Tuning a nanobody against a pyrin domain-containing protein

The target is a mammalian pyrin domain-containing protein, possibly just one domain of it. The site combines an acidic, largely helical surface with a C-terminal tail rich in aromatic residues.

Target sequence: MGTTLKACLLSILEDLIEEELVKFKFQLTNIDLAEGYNHVPRGTLQQANAVKLADLLIQYYGEEYSNTVTQQVLKAINQRSLAEKLCHRSLGHLHHISEFQFQSW

Starting nanobody (VHH): QVQLVESGGGVVQPGRSLRLSCAASGSLSGITHIGWYRQAPGKQRELVASIRLSLGDPNYADSVKGRFTISRDNSKNTMYLQMNSLKPEDTAVYYCYAAERYPDYYYGSSHYYYWGQGTQVTVSS

A model of the two together, with the target as the first chain:
Amino acid sequence: MGTTLKACLLSILEDLIEEELVKFKFQLTNIDLAEGYNHVPRGTLQQANAVKLADLLIQYYGEEYSNTVTQQVLKAINQRSLAEKLCHRSLGHLHHISEFQFQSW
Amino acid sequence: QVQLVESGGGVVQPGRSLRLSCAASGSLSGITHIGWYRQAPGKQRELVASIRLSLGDPNYADSVKGRFTISRDNSKNTMYLQMNSLKPEDTAVYYCYAAERYPDYYYGSSHYYYWGQGTQVTVSS
Repeated sequence: MGTTLKACLLSILEDLIEEELVKFKFQLTNIDLAEGYNHVPRGTLQQANAVKLADLLIQYYGEEYSNTVTQQVLKAINQRSLAEKLCHRSLGHLHHISEFQFQSW
Repeated sequence: QVQLVESGGGVVQPGRSLRLSCAASGSLSGITHIGWYRQAPGKQRELVASIRLSLGDPNYADSVKGRFTISRDNSKNTMYLQMNSLKPEDTAVYYCYAAERYPDYYYGSSHYYYWGQGTQVTVSS
């Protein structure tokens, strides 16, 4: 699996249900960004699915900073445990989020 | 294919409590989230509480945070919504749900939802 950081971001974003994705997009326009970066315009985010959102994050923030931005937003929408899993993936040991989806009720 | 059955709805006075139950049967393979939605007459359906099964953390709508608690009993494949300090604004049909991850992109959605039939909660004097 030649997994890129973009593929890792996509895996996380595809795991969000619609209500979580809506909150993610909202907070993405509100977080504090490092000097030299701009927020993705709200109009651009409005109809973005997970694929487009992963593309936009890389386009606006680059591979390294998009990981930090994604972690910030996930924490802001109370997905701290998911943000922590993304952090481990950024250290070069990538695991698909689907490996944690199957369990008993 | 998951089948969900809610119970526990009713009519209560403001300030009182109810506990809703949702029993699941069928395969849980591919299910990522479980929880509760509600829909009042003439309003959009809204998420009330959810659990991401892989991590177990509950999440709540701001309007119910601190008053409602979602929990589950894995031995019975049953989840619960404890609703305390009920307000007239909580009046709605409550649905339990389970969200299954699609393996591929489908019409802008990454999940397919299974729904219970709904149980009415009415909070009025």

All structures and outcomes here are computed predictions, and none comes from an experiment. Numbering runs sequentially along each chain and follows no antibody scheme.

At the start, the binder's His33, Arg52 and Arg101 meet the target's acidic patch of Glu14, Asp15 and Glu20, while mostly nonpolar binder residues surround the target's terminal Trp105. This nanobody is the working design until a variant does better and replaces it.

The first design puts tyrosine in place of Thr32 and valine in place of Ile34, both in the binder's CDR1. Thr32 grazes target Asp15, and Ile34 rests against target Trp105. With these changes, predicted binding declines, so neither is kept. The variant cannot be placed reliably on the target, and either added bulk at 32 or lost packing at 34 could be responsible.

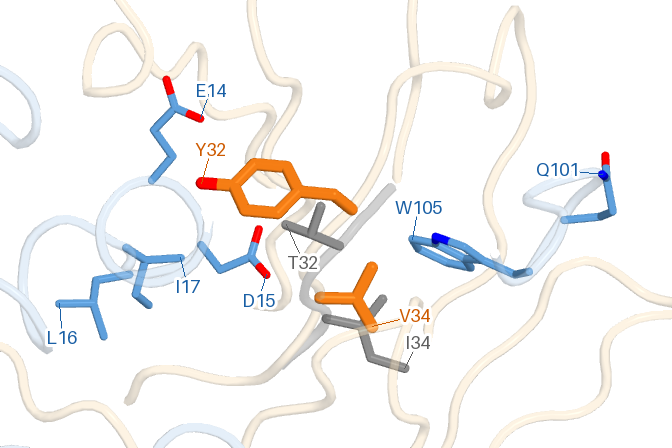
Tyrosine at 32 and valine at 34, with old side chains gray, new ones orange and target residues, including Asp15 and Trp105, blue. In every panel, a dashed line is a polar contact in that particular model; the discussion ignores those that don't recur across predictions.

Next come tyrosine in place of Leu28 in CDR1 and methionine in place of Leu53 in CDR2. Leu28 lies against target Ser104 and Trp105, and the Leu53 backbone hydrogen-bonds to target Gln103. Modelled affinity falls below that of the working design, and the pair is dropped. No dependable pose shows which change matters.

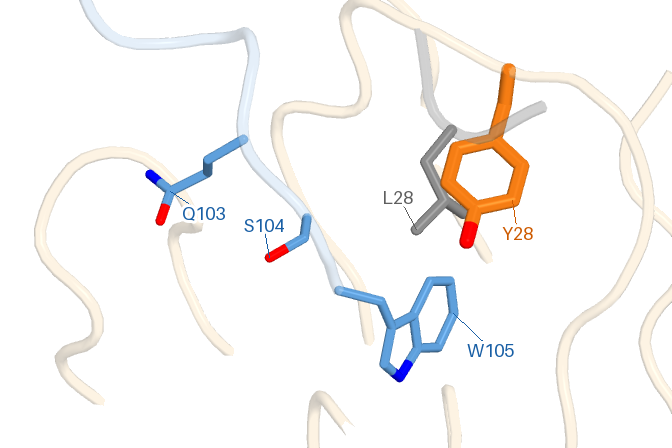
Tyrosine at 28, overlaid on the earlier pose, with target Gln103, Ser104 and Trp105.

Serine in place of Tyr106 alters a CDR3 residue with no lasting target contact. The change is worth a look because it leaves predicted binding about where it was, and it is not adopted. Serine makes no steady contact either, suggesting the ring is dispensable. Elsewhere, binder Leu53 reaches target Phe102 and binder Tyr113 hydrogen-bonds to the target's Glu18 backbone, without net benefit.

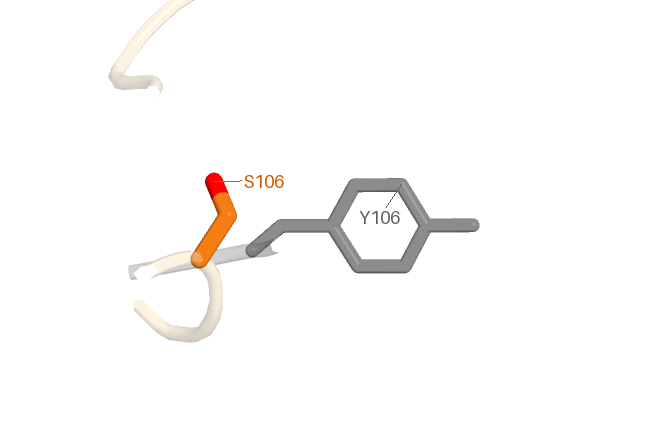
Serine in place of Tyr106, with the old binder overlaid on the new pose.

Lysine in place of Leu28 brings a charge to the CDR1 position beside target Ser104 and Trp105. Predicted binding resembles that of the working design, which keeps its leucine. Lysine still leans on Trp105 and adds a hydrogen bond to the target's Gln103 backbone, so its hydrocarbon stem probably stands in for leucine.

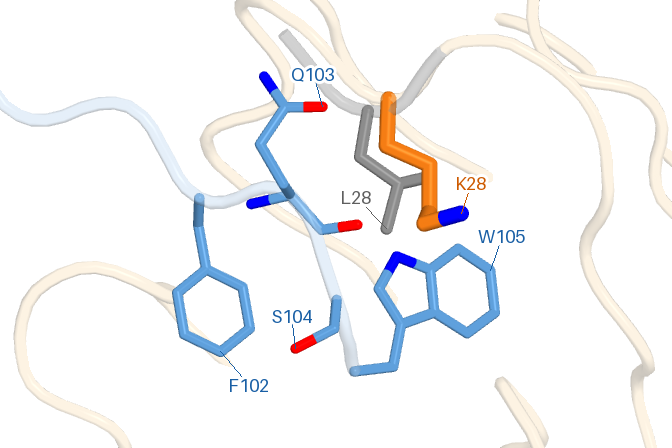
Lysine at 28 with target Phe102, Gln103, Ser104 and Trp105.

Another design has glycine in place of Arg101, a CDR3 residue that forms salt bridges with target Glu14 and Asp15. When this enters the working design, predicted binding declines sharply, so arginine stays. No trustworthy pose emerges, but glycine can supply neither the charge pairing nor the packing against Glu14, and it may loosen the loop.

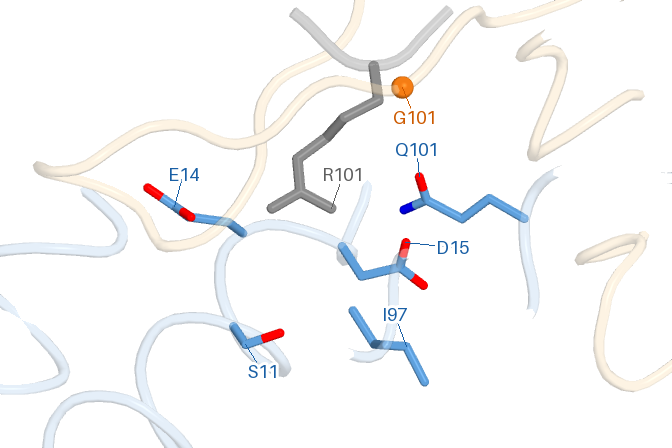
Glycine at 101, overlaid on the earlier pose, with target Ser11, Glu14 and Asp15.

Now take methionine in place of Leu28 and glutamate in place of Leu55. The CDR1 leucine touches target Ser104 and Trp105, and the CDR2 leucine touches target Ser81 and Leu82. Computed affinity decreases, and both leucines remain. The binding geometry is uncertain. A charge against nonpolar Leu82 could be costly, though the methionine may share the blame.

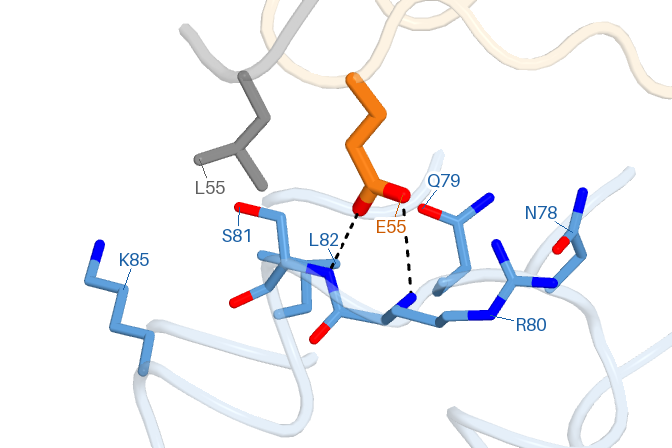
Glutamate at 55 with target Ser81, Leu82 and Lys85.

Threonine in place of Ser29 comes with methionine in place of Ser110. In CDR1, Ser29 touches target Phe102, while in CDR3, Ser110 sits against target Glu14 and hydrogen-bonds to the backbone there and at Leu16. The pair merits attention because it badly impairs predicted binding, and it is discarded. The complex is poorly defined, so crowding where a small serine used to fit is only a guess.

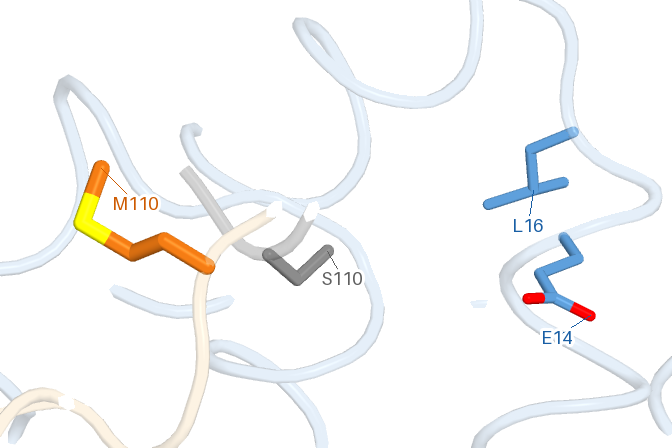
Methionine at 110 with target Glu14 and Leu16.

Leucine in place of Gly108 and tryptophan in place of Ser109 change two CDR3 residues that make no steady target contact. Predicted binding surpasses that of the working design, and both changes are carried forward. Leu108 lies on the target loop of Gln47, Ala48 and Asn49, and Trp109 covers target Glu18, Leu21 and Val22. The larger side chains probably help by burying a partly nonpolar surface. Elsewhere, binder Arg45 forms a salt bridge with target Glu18, binder Arg72 meets target Trp105, and the binder's Tyr105 backbone hydrogen-bonds to target Asn49.

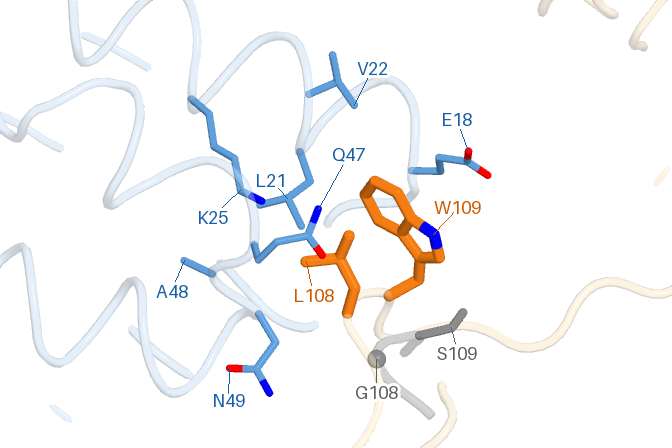
Leucine at 108 and tryptophan at 109 with target Glu18, Leu21, Val22 and Gln47 through Asn49.

The next design has glutamate in place of Ser54 in CDR2 and phenylalanine in place of Tyr105 in CDR3. Ser54 brushes target Asp15 and Ile97, and Tyr105 touches target Val51 besides its backbone bond to Asn49. With both introduced, predicted binding drops steeply, and neither is retained. The pose is unresolved. Repulsion between the glutamate and Asp15 is plausible, but the lost tyrosine hydroxyl could also matter.

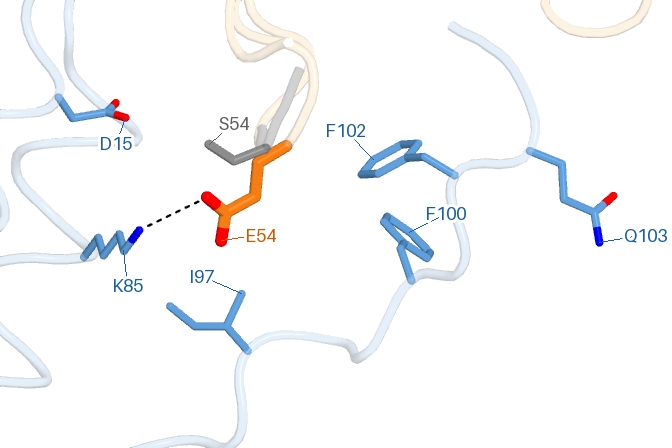
Glutamate at 54 with target Asp15, Lys85, Ile97 and Phe100.

Within CDR1, histidine goes in place of Leu28, which contacts target Ser104 and Trp105, and glycine in place of Thr32, which just reaches target Asp15. Modelled affinity is far lower, so the working design stands. No reliable contacts can be read, though a more polar, more flexible loop might hold the target's tail less well.

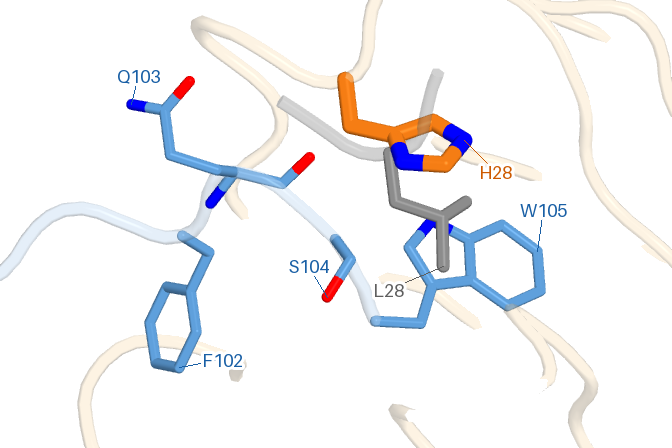
Histidine at 28 with target Phe102, Ser104 and Trp105.

Proline in place of Ile34 is paired with arginine in place of Ser110. The CDR1 isoleucine presses on target Trp105, and the CDR3 serine on target Glu14. This pair is instructive because it greatly weakens predicted binding, and it is set aside. The model finds no convincing arrangement. Proline may distort the backbone, or arginine may be too large despite its complementary charge.

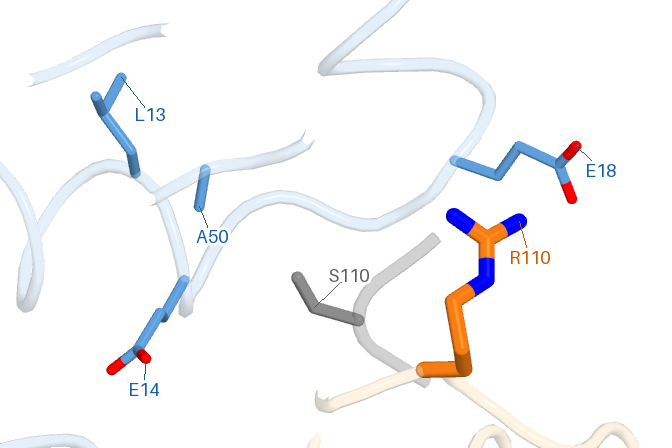
Arginine at 110 with target Leu13, Glu14, Glu18 and Ala50.

Arginine in place of Ser110 appears again, now with aspartate in place of Leu53. Ser110 touches target Glu14, while Leu53 in CDR2 has no persistent contact at this stage. Predicted binding trails the working design by a wide margin, and both changes are dropped. With no settled pose, the shared arginine is a suspect, but it is never tested alone.

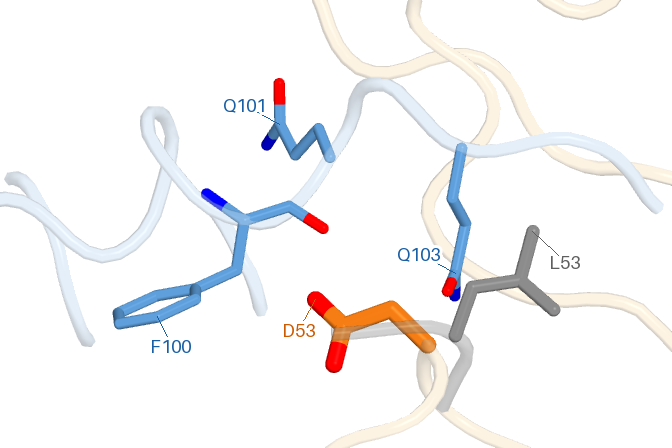
Aspartate at 53, overlaid on the earlier pose, with target Phe100, Gln101 and Gln103.

Aspartate in place of Trp109 changes the CDR3 residue covering target Glu18, Leu21 and Val22. Once it is introduced, predicted binding falls heavily, so tryptophan stays. The variant's placement is doubtful, but aspartate likely gives up the nonpolar packing while bringing a negative charge near Glu18.

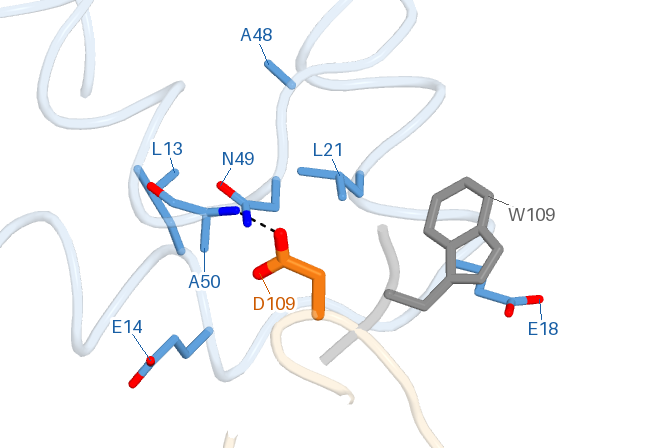
Aspartate at 109 with target Glu14, Glu18 and Leu21.

Then come phenylalanine in place of Ile31 in CDR1 and lysine in place of Arg52 in CDR2. Ile31 has no stable contact, whereas Arg52 forms salt bridges with target Asp15 and Glu20 and hydrogen-bonds to target Gln79 and the Asp15 backbone. Computed affinity is much reduced, and neither change survives. There is no clear pose to inspect. Lysine keeps the charge but may fail to reproduce arginine's spread of hydrogen bonds, and phenylalanine could also disturb CDR1.

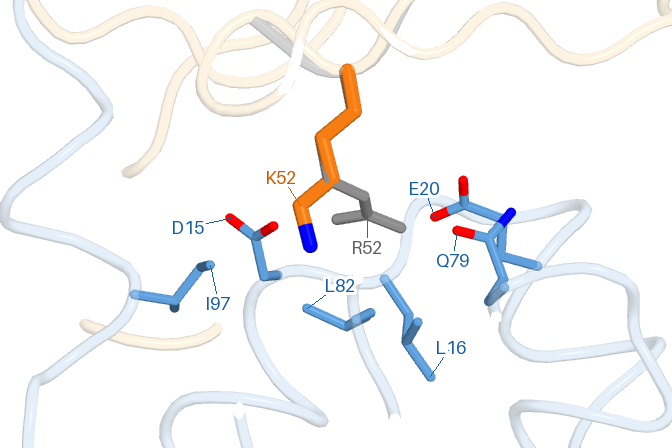
Lysine at 52, overlaid on the earlier pose, with target Asp15, Glu20 and Gln79.

Isoleucine in place of Leu28 is combined with serine in place of Tyr107. Leu28 in CDR1 lies on target Ser104 and Trp105, and Tyr107 in CDR3 skims target Asn49. The pair deserves a look because it improves predicted binding, and both changes join the working design. Ile28 keeps the leucine's contacts and adds target Phe102, while Ser107 still only skims Asn49. Binder Val2 now meets target Trp105 as binder Arg72 and Met79 stop packing against it. A better fit around the tail is plausible, though neither change can be credited alone.

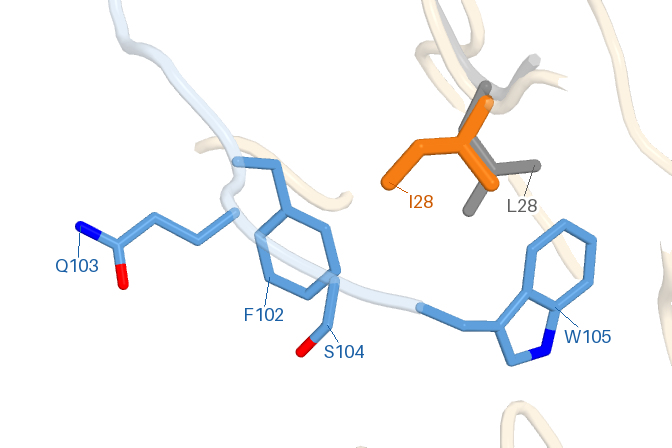
Isoleucine at 28 with target Phe102, Ser104 and Trp105.

Another pairing is tyrosine in place of Leu55 and glutamine in place of Arg101. Leu55 in CDR2 touches target Ser81, Leu82 and Lys85, and Arg101 in CDR3 pairs with target Glu14 and Asp15. Expected binding lags far behind the working design, which is left unchanged. The pose is indeterminate. Losing the charge at 101 would fit the glycine result, although tyrosine's bulk may contribute.

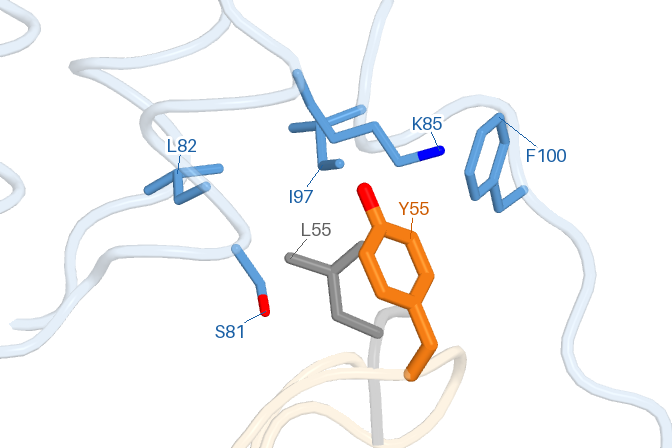
Tyrosine at 55, overlaid on the earlier pose, with target Ser81, Leu82 and Lys85.

Phenylalanine in place of Tyr113 alters a CDR3 residue that lies against target Ile17 and Glu18 and hydrogen-bonds to the Glu18 backbone. With this change, predicted binding declines severely, and tyrosine is retained. Only a hydroxyl is removed, so its hydrogen bond is the likely explanation, though no firm pose confirms it.

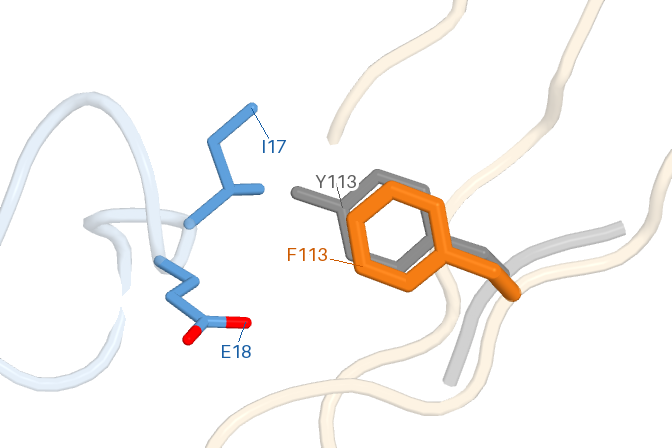
Phenylalanine at 113 with target Ile17 and Glu18.

Arginine in place of Tyr102 changes a CDR3 residue with no consistent target contact. Modelled affinity increases over the working design, and the change is kept. Arginine makes no steady contact either, so the contacts do not explain the gain. Longer-range attraction to the acidic surface is one possibility.

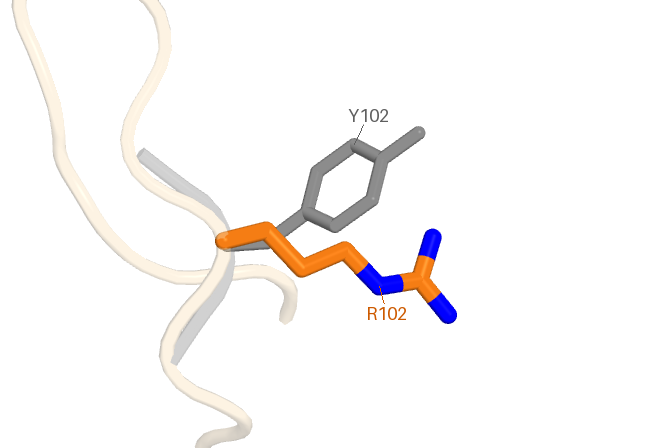
Arginine in place of the binder's Tyr102.

That makes the best design overall the one carrying Ile28, Arg102, Ser107, Leu108 and Trp109. It is predicted to bind far better than the starting nanobody, and its interface is modelled with confidence.

Final sequence: QVQLVESGGGVVQPGRSLRLSCAASGSISGITHIGWYRQAPGKQRELVASIRLSLGDPNYADSVKGRFTISRDNSKNTMYLQMNSLKPEDTAVYYCYAAERRPDYYSLWSHYYYWGQGTQVTVSS

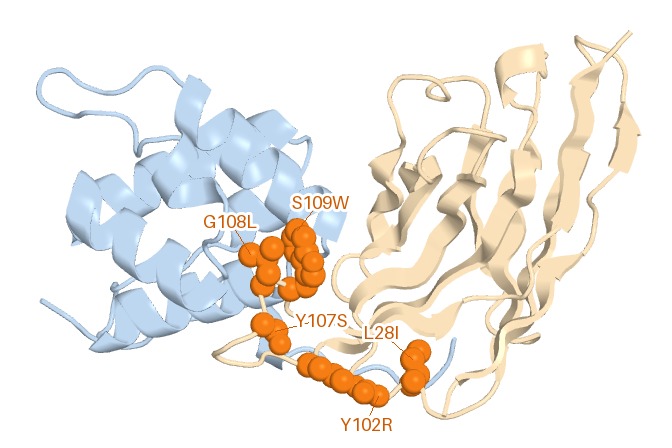
The whole final complex, with the target pale blue, the binder pale orange and side chains that differ from the start as orange spheres.

For this target, the predictions favor a binder that meets the acidic patch with positive charge and hydrogen bonds. That means arginine at 101 facing target Glu14 and Asp15, and tyrosine at 113 reaching the target's Glu18 backbone, both supported by single changes. Arginine at 52, facing target Asp15 and Glu20, also looks important, though its evidence comes from a paired change. Arginine at 102 is favored without direct contact.

The predictions also favor nonpolar packing around that patch: tryptophan at 109 over target Leu21 and Val22, leucine at 108 on the target's Gln47 and Ala48, and leucine at 55 against target Leu82. Aliphatic side chains at 28 and 34 suit the target's Trp105, although 28 tolerates lysine. They weigh against removing the arginine at 101, deleting the hydroxyl at 113 or putting aspartate at 109. More tentatively, since these changes only come in pairs, they advise avoiding long side chains at 110 and acidic residues at 53 to 55.